A nanobody against a bacterial pyrophosphokinase

The starting design was a 116-residue nanobody that sat across a helix and a neighboring strand of its target, 2-amino-4-hydroxy-6-hydroxymethyldihydropteridine pyrophosphokinase from Alphaproteobacteria. All structures and outcomes here are computed predictions, untested by experiment.

Target sequence: MTELAKIYVALGANLPCDGLSPQETLTEALQRMSGRSVTPVSVSGYWTSPAWPDPARPAYVNAVAEIATDLSAGRLLRVLQDIEDGLGRERNMRWDSRTLDLDIVDYRGLVVDEAELTLPHPRAQERAFVLLPLQEIAPGWVHPVSKRGISELISCLSDEVLAETRPIR

Starting nanobody: EVKLVESGGGLVQPGGSLRLSCAASGSSEGFLIMGWYRQTPGKQRDLVADITLTGRTIYGDSVKGRFTISRDNTKNTVYLQMNSLKPEDTAVYYCYGLQPGQPLYWGQGTQVTVSS

Computed backbone of the complex, before any changes:
């Protein structure tokens, strides 16, 4: 099992309502994964991107992590959803809007197309805020469906999309 | 290069205490998370405890209330105070650290043995 293809999770958080920075929120999400039998084995640097669909909302901080786990893809998704919900609830947010997004990008190259689970993530190849951090930790990554390498996928993004996603130093 | 070096392991009687230290060298940047896993022969590594750069802690269920993790960010060092030790705590304890843009760093491990 330990020598199989890898699992990647995308993380995103925007500015907090109650005192934690987005970076601190992502760090706490990674820590909670460790407490749920999901071990982060590497994480990208942090990147910033505009909020969508309303760019007047706080910008996002994004990262991608490689994780190790014995959980199935479905159980992993539930753990990630629990962490999203727990952090939102514990932050005592004024709005019901969530400030943390955790998505499975690729689960060991599996291709799944179910109502509640689509792998690889259906829009990962369109998102600079996924591909740029993913490239930092997995420069040899190949999309499980298109079979295109990550450098090629990034080259297909528009200059505008790429310019809006910037590393945080 | 970044290295994690554990110290403080050894043999102790049940009910005793040990304090593990793990110092990181080769990097001036802080670790997002530092902590400890432990492993008994034939089993996977289990989370013991970890601590974020800002001090948030998580403990494995079997050690809550007995172990305390802390860190000194100026020294890139994490500490594990282990009290009320039980024979079940016998394991190799591995320090680990997570930095952005890097693979997870592991120490080489330190043996803790709890027996009469």
């Amino acid at each position: 099992m330990t020598e199989l293809a890898k699992i990647y999770v995308a993380l995103g958080a925007n500015l907090p309502c109650d005192g934690l920075s987005p970076q601190e929120t992502l760090t706490e999400a990674l820590q909670r994964m460790s407490g749920r039998s999901v071990t982060p084995v590497s994480v990208s640097g942090y990147w910033t991107s505009p909020a969508w669909p309303d760019p007047a909302r706080p910008a996002y901080v994004n990262a991608v992590a490689e994780i190790a786990t014995d959980l199935s893809a479905g159980r992993l998704l539930r753990v990630l959803q629990d962490i999203e919900d727990g952090l939102g609830r514990e932050r005592n947010m004024r709005w019901d809007s969530r400030t943390l997004d955790l998505d499975i990008v690729d689960y060991r190259g599996l291709v799944v197309d179910e109502a509640e689970l689509t792998l690889p993530h259906p829009r990962a190849q369109e998102r600079a805020f996924v591909l740029l951090p993913l490239q930092e930790i997995a420069p040899g990554w190949v999309h499980p469906v298109s079979k295109r390498g990550i450098s090629e996928l990034i080259s297909c993004l528009s200059d505008e999309v790429l310019a809006e996603t910037r590393p945080i130093r | 290069e970044v290295k994690l070096v554990e110290s403080g392991g050894g043999l102790v009687q049940p009910g005793g205490s040990l304090r593990l230290s793990c110092a990181a060298s080769g990097s001036s940047e802080g670790f997002l998370i530092m902590g400890w896993y432990r492993q008994t022969p034939g089993k996977q590594r289990d989370l013991v405890a970890d601590i974020t750069l800002t001090g948030r802690t998580i403990y494995g269920d079997s050690v809550k209330g007995r172990f305390t993790i802390s860190r000194d960010n100026t020294k890139n060092t994490v500490y594990l105070q282990m009290n009320s030790l039980k024979p079940e705590d016998t394991a190799v304890y591995y320090c680990y650290g997570l930095q952005p843009g890097q693979p997870l760093y592991w120490g080489q491990g330190t043996q803790v043995t709890v027996s009469s």

With each chain numbered sequentially, the binder's Ile33 in CDR1 and Asp50, Thr52, Arg56 and Ile58 in CDR2 gathered around Gln31 on the target helix. In CDR3, Gly101 and Leu104 paired their backbones with the target strand, and Leu98 lay against it. Framework residues Tyr37, Gln44 and Leu47 reached target Thr39, Asp70 and Ser34, respectively. All mutations were in the binder.

The first variant was Leu104Val, where leucine rested on target Val41 and shared a backbone hydrogen bond with it. When this was modeled, the complex was greatly stabilized, and the variant became the current lead. Valine kept both interactions, while binder Tyr37 and Pro100 gained packing against target Thr39 and Tyr46. Its β-branched side chain favors an extended backbone, which may have steadied the strand pairing.

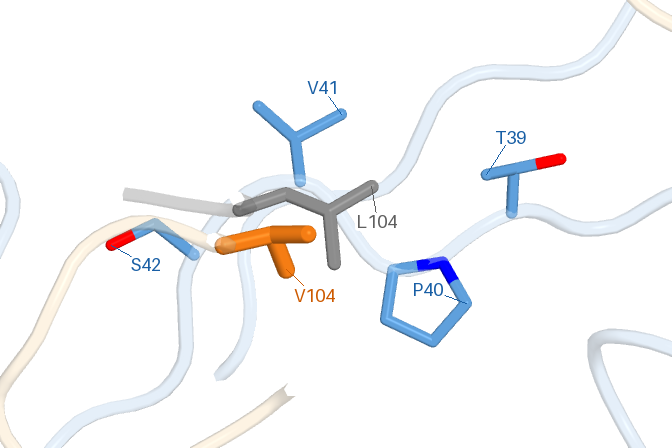
Leu104Val, with the old side chain gray, the new one orange and target Thr39 to Ser42 blue. Throughout, dashed lines are the polar contacts of just the one model drawn; the discussion ignores those that don't recur across predictions.

Gly101Asp replaced a CDR3 glycine whose backbone bonded to those of target Val43 and Ser44. It was expected to lower affinity and was dropped. Aspartate kept only the Val43 bond and lay near target Glu136, and binder Leu32 and Pro100 left target Tyr46. Charge repulsion and the loss of glycine's flexibility could both have contributed.

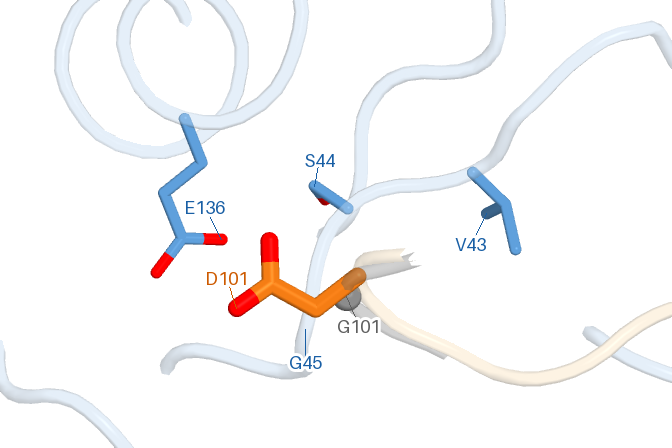
Gly101Asp with target Val43, Ser44, Gly45 and Glu136.

Arg56His changed the CDR2 arginine that lay along target Glu28 in a salt bridge. The predicted effect was weaker binding, so arginine stayed. Histidine retained a backbone hydrogen bond to target Gln31 but offered Glu28 only a hydrogen bond. Losing the ion pair probably cost more than was saved by removing a positive charge near target Arg32.

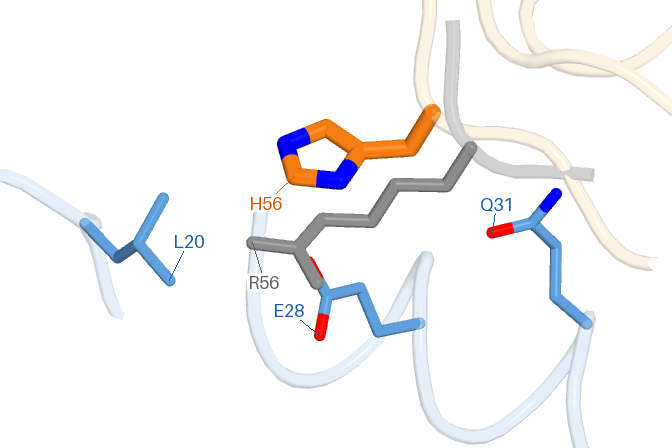
Arg56His with target Leu20, Glu28 and Gln31.

Thr54Tyr enlarged a CDR2 residue that only grazed target Glu24. It was predicted to benefit binding and joined the current lead. Tyrosine spread over target Gln23, Glu24 and Thr27, and binder Leu98 met target Ser42. Covering more of the helix with a broad ring apparently outweighed some packing lost elsewhere.

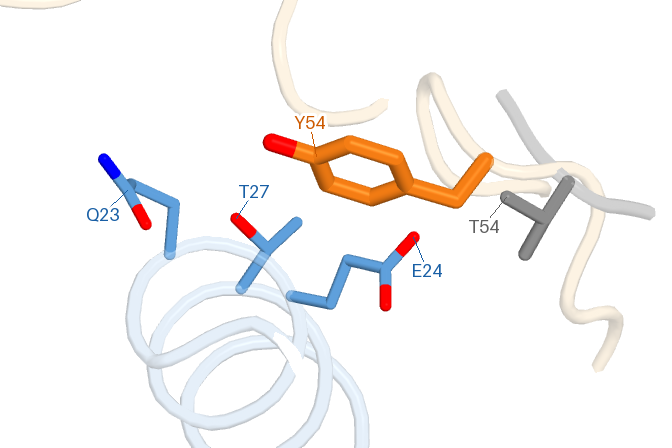
Thr54Tyr with target Gln23, Glu24 and Thr27.

Glu29Asp shortened a CDR1 residue with no consistent target contact. In this variant, the binder's predicted hold was essentially unchanged, and the current lead stood. Aspartate found no partner either, as one might expect for a conservative change outside the interface.

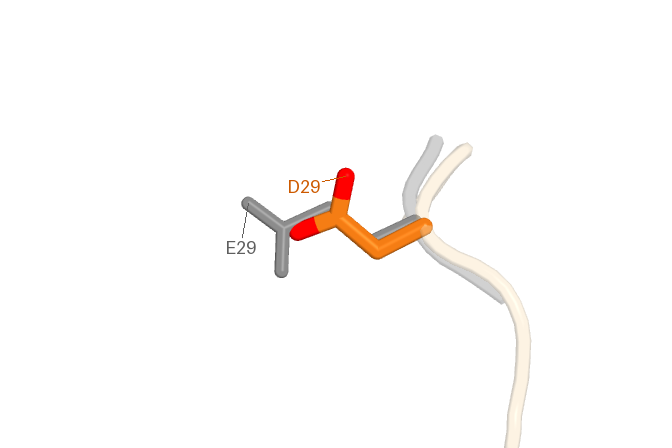
Glu29Asp, with no target residue close enough to show.

Gln102Glu put an acid in CDR3, where glutamine made a backbone hydrogen bond to target Ser42. The modeled complex was destabilized, and the mutation was set aside. That bond disappeared, glutamate merely brushed target Val43, and packing shifted across the interface. Negative charge may be unwelcome in this part of the loop, as Gly101Asp also suggested.

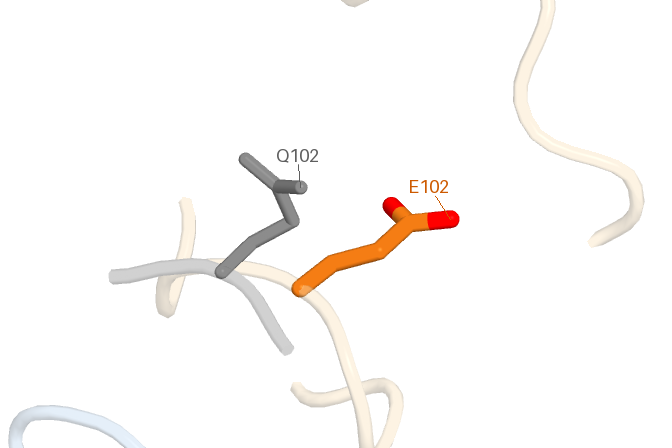
Gln102Glu, with no target residue within drawing distance.

Glu29Asp/Gln102Arg combined the change at the noncontacting CDR1 position with a base in place of the glutamine bonded to target Ser42. The pair was expected to leave affinity about intact and was not kept. Asp29 remained free, and Arg102 only skimmed target Ser42 and Val43. Since the hydrogen bond was lost here too, charge seemed the better explanation for glutamate's penalty.

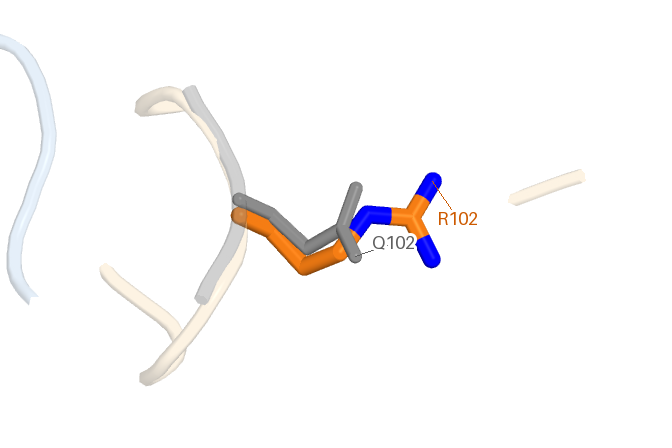
Gln102Arg from the double variant, with no target residue near enough to show.

Ile58Leu/Gln102Arg altered the CDR2 isoleucine resting on target Gln31, along with the glutamine bonded to target Ser42. Binding was predicted to be neither stronger nor weaker, and neither mutation was adopted. Leucine still lay on target Gln31, while arginine made glancing contact with the strand. The two aliphatic side chains seemed to do much the same job.

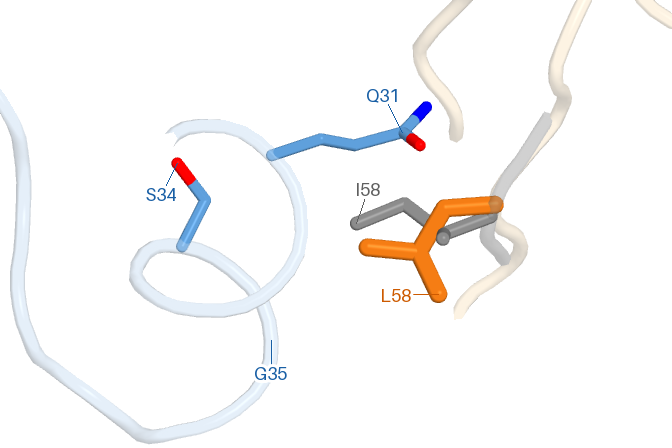
Ile58Leu with target Gln31, Ser34 and Gly35.

Tyr54Arg exchanged the ring covering target Gln23, Glu24 and Thr27 for a flexible cation. It was predicted to be detrimental, so tyrosine remained. Arginine reached target Leu20 and formed a salt bridge with Glu24, but neither it nor binder Thr52 now packed against target Thr27. An exposed ion pair was probably poor compensation for a ring lying on the helix.

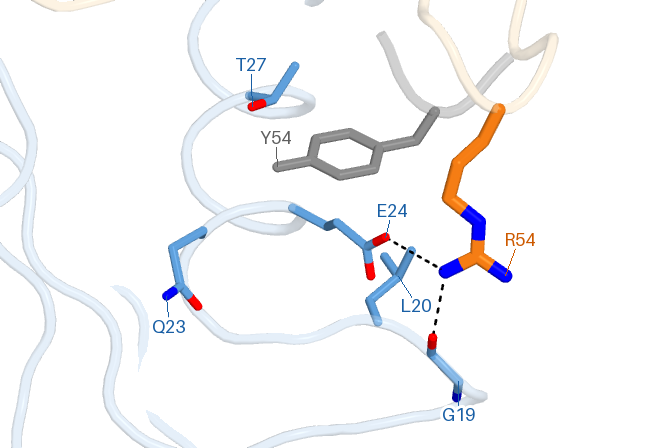
Tyr54Arg with target Leu20, Gln23, Glu24 and Thr27.

Leu32Arg/Tyr54Ser replaced both the CDR1 leucine touching target Tyr46 and the tyrosine on the helix. The binder's predicted hold was far weaker, and the variant was discarded. It could not be placed reliably on the target, so there were no new contacts to interpret. Removing packing at two separate sites may have been too much, though the blame could not be divided.

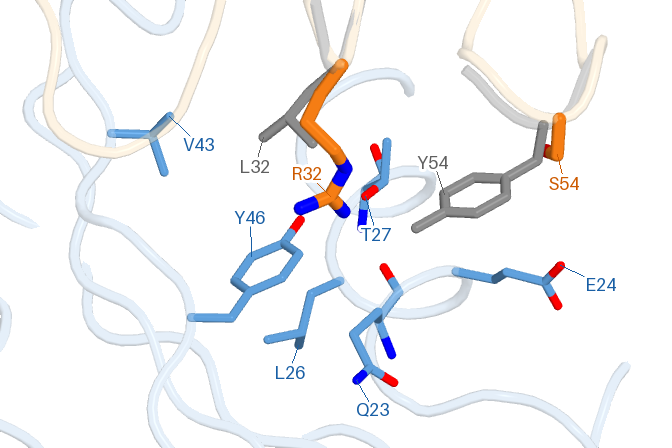
Leu32Arg/Tyr54Ser laid onto the earlier design's pose, with target Gln23, Glu24, Thr27, Val43 and Tyr46.

Ser28Ile/Ile58Leu changed a CDR1 serine with no lasting target contact and the isoleucine against target Gln31. When the pair was modeled, the complex was stabilized, and this became the current lead. Ile28 made no steady contact, and Leu58 stayed on target Gln31. Binder Asp50 and Leu98 gained packing on target Gln31 and Pro40, while binder Arg56 now lay near target Arg91 instead of Arg32. The benefit may have been indirect, and neither mutation was tested alone.

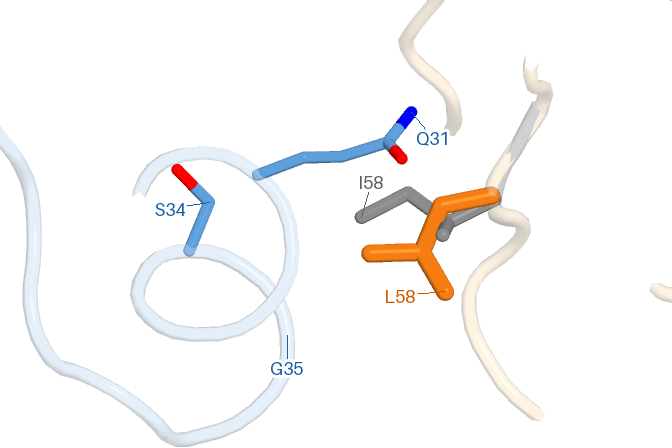
Ile58Leu from the Ser28Ile/Ile58Leu variant, with target Gln31, Ser34 and Gly35.

Tyr54Thr/Val104Arg replaced the ring on target Glu24 and Thr27 and the valine paired with target Val41. It was expected to lower affinity sharply and was rejected. Thr54 touched only Glu24 on the target. Arg104 preserved the Val41 interactions and even added a hydrogen bond to the backbone of target Pro40. The contacts hardly explained so large a loss, but two individually favorable residues had been removed together.

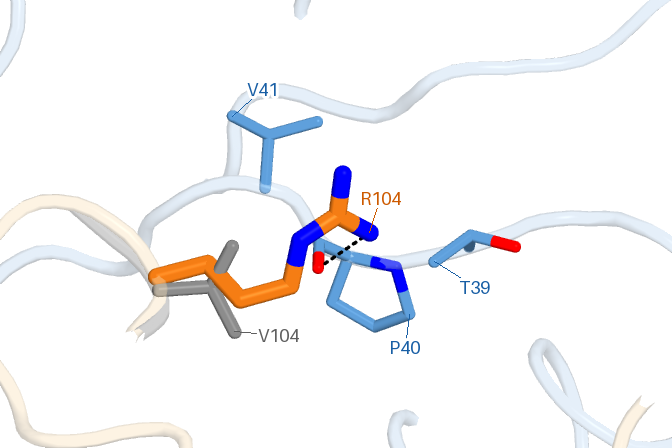
Val104Arg with target Thr39, Pro40 and Val41.

Pro100Gln changed a CDR3 proline in light contact with target Val43, Ser44 and Gly45. The expected effect on binding was negligible, and proline was retained. Glutamine settled against target Val43 through Tyr46 and hydrogen-bonded to the Ser44 backbone. The cost of desolvating an amide and loosening the loop may have canceled those gains.

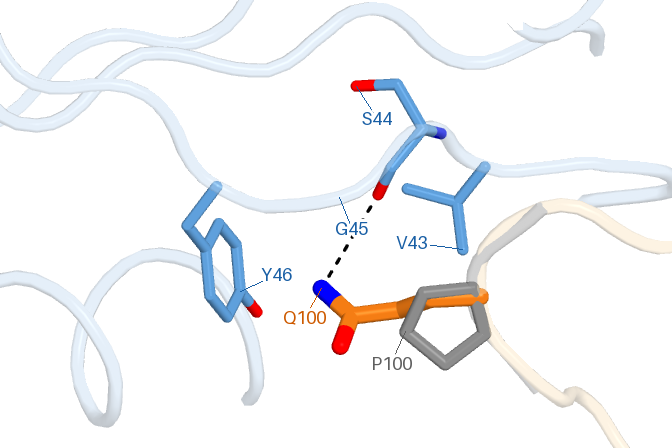
Pro100Gln with target Val43 to Tyr46.

Gln102Arg was then tried alone, at a glutamine that by now only skirted target Val41 to Val43. It was predicted to be neutral and was not carried forward. Arginine was just as peripheral, grazing target Val41 and Ser42, and its charge apparently had nothing to engage.

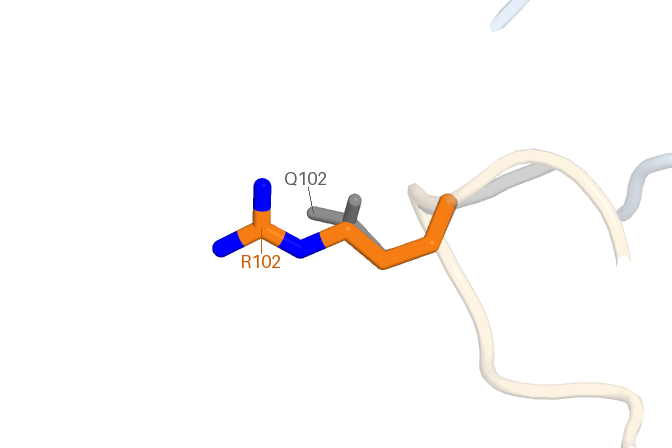
Gln102Arg alone, with no target residue close enough to draw.

Tyr54His put a smaller ring where tyrosine lay on target Glu24 and Thr27. The computed hold on the target was about the same, and the current lead kept tyrosine. Histidine preserved both contacts and added packing and a hydrogen bond with target Glu28. This suggested that the useful feature was a flat ring reaching Thr27, which neither threonine nor arginine had supplied.

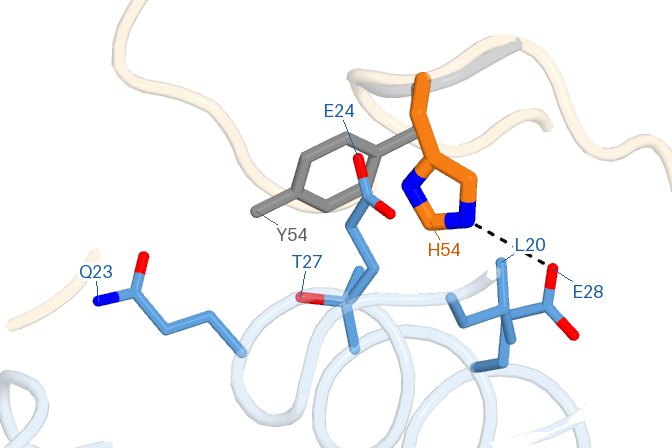
Tyr54His with target Gln23, Glu24, Thr27 and Glu28.

Leu58Gln introduced a polar side chain where leucine leaned on target Gln31. The modeled complex was essentially unaffected, so leucine stayed. Glutamine maintained the packing and added a hydrogen bond to the Gln31 backbone, which perhaps only replaced one made with water.

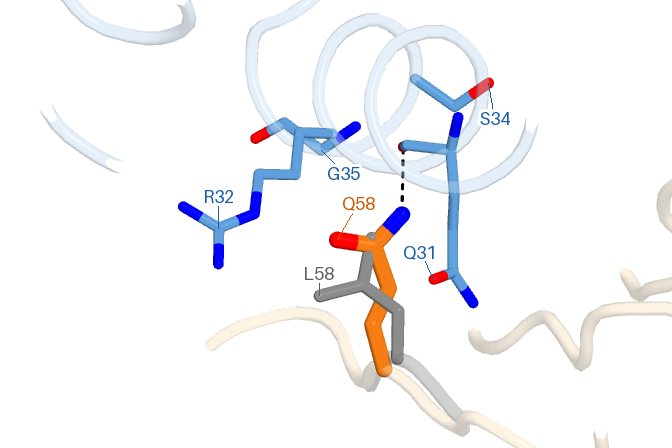
Leu58Gln with target Gln31, Arg32, Ser34 and Gly35.

Ile33Asn replaced the CDR1 isoleucine seated on target Leu30 and Gln31. It was expected to leave affinity roughly intact and was not adopted. Asparagine made only slight contact with the helix, while binder Asp50 gained a backbone hydrogen bond to target Gln31. Either that compensated, or the isoleucine contributed less than its position implied.

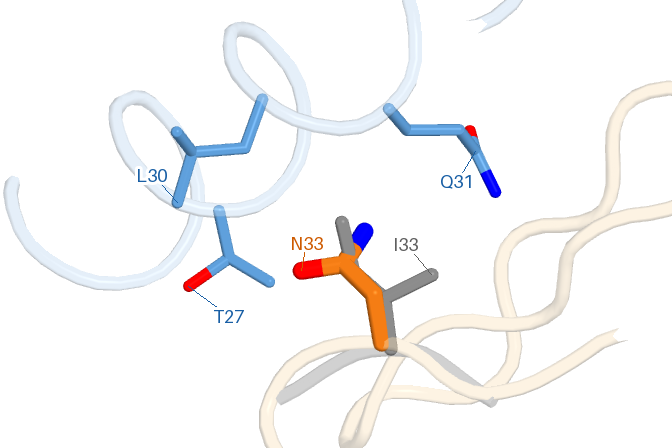
Ile33Asn with target Thr27, Leu30 and Gln31.

Thr52Tyr placed a large ring where the CDR2 threonine fitted against target Thr27 and Gln31. The predicted effect was much weaker binding, and threonine was kept. No reliable binding arrangement emerged. Position 52 already lay against the helix, so there was probably no room for tyrosine.

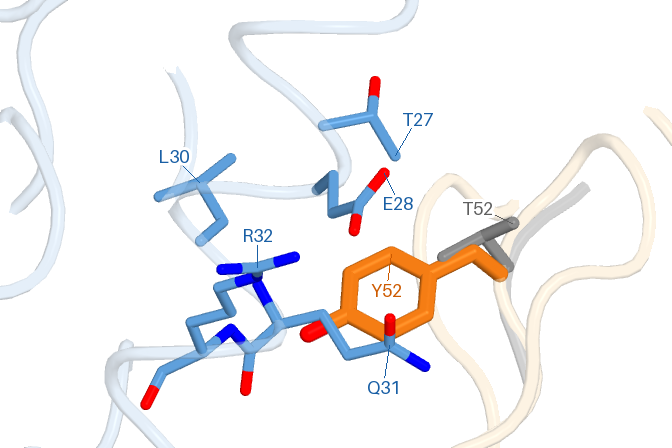
Thr52Tyr laid onto the earlier design's pose, with target Thr27, Glu28, Leu30, Gln31 and Arg32.

The best design overall carried Ser28Ile/Thr54Tyr/Ile58Leu/Leu104Val. It was predicted to bind far better than the starting nanobody, with a confidently modeled interface.

Final sequence: EVKLVESGGGLVQPGGSLRLSCAASGSIEGFLIMGWYRQTPGKQRDLVADITLYGRTLYGDSVKGRFTISRDNTKNTVYLQMNSLKPEDTAVYYCYGLQPGQPVYWGQGTQVTVSS

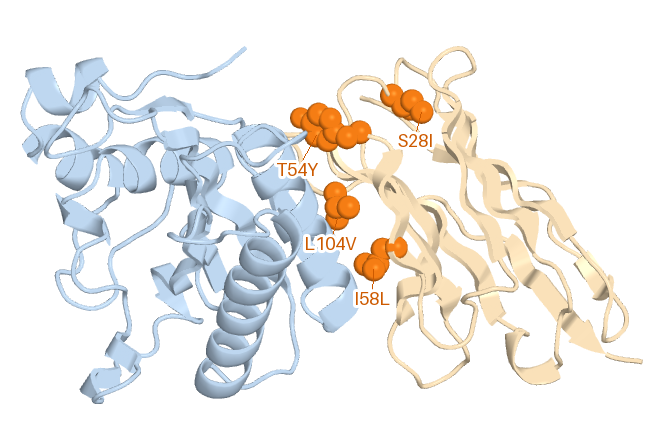
The final complex, with the target pale blue, the binder pale orange and the side chains changed from the start as orange spheres.

The predictions favor a binder that engages both the target's helix and its strand. Along the strand, they favor backbone pairing with target Val41 and Val43, using valine at binder position 104 and glycine at 101, with Leu98 packed alongside. On the helix, they favor a compact residue at binder position 52, a ring such as tyrosine or histidine at 54 over target Glu24 and Thr27, and arginine at 56 to pair with target Glu28. Binder Asp50 hydrogen-bonded to target Gln31 but, like Leu98, was never varied. Binder Ile28 and Leu58 were favored as a pair, while positions 29, 33, 58 and 100 tolerated the alternatives tried, and 102 accepted arginine. The changes to avoid are acids at 101 or 102, bulk at 52 and loss of the ring at 54, and an added hydrogen bond or salt bridge does not in itself bring tighter predicted binding.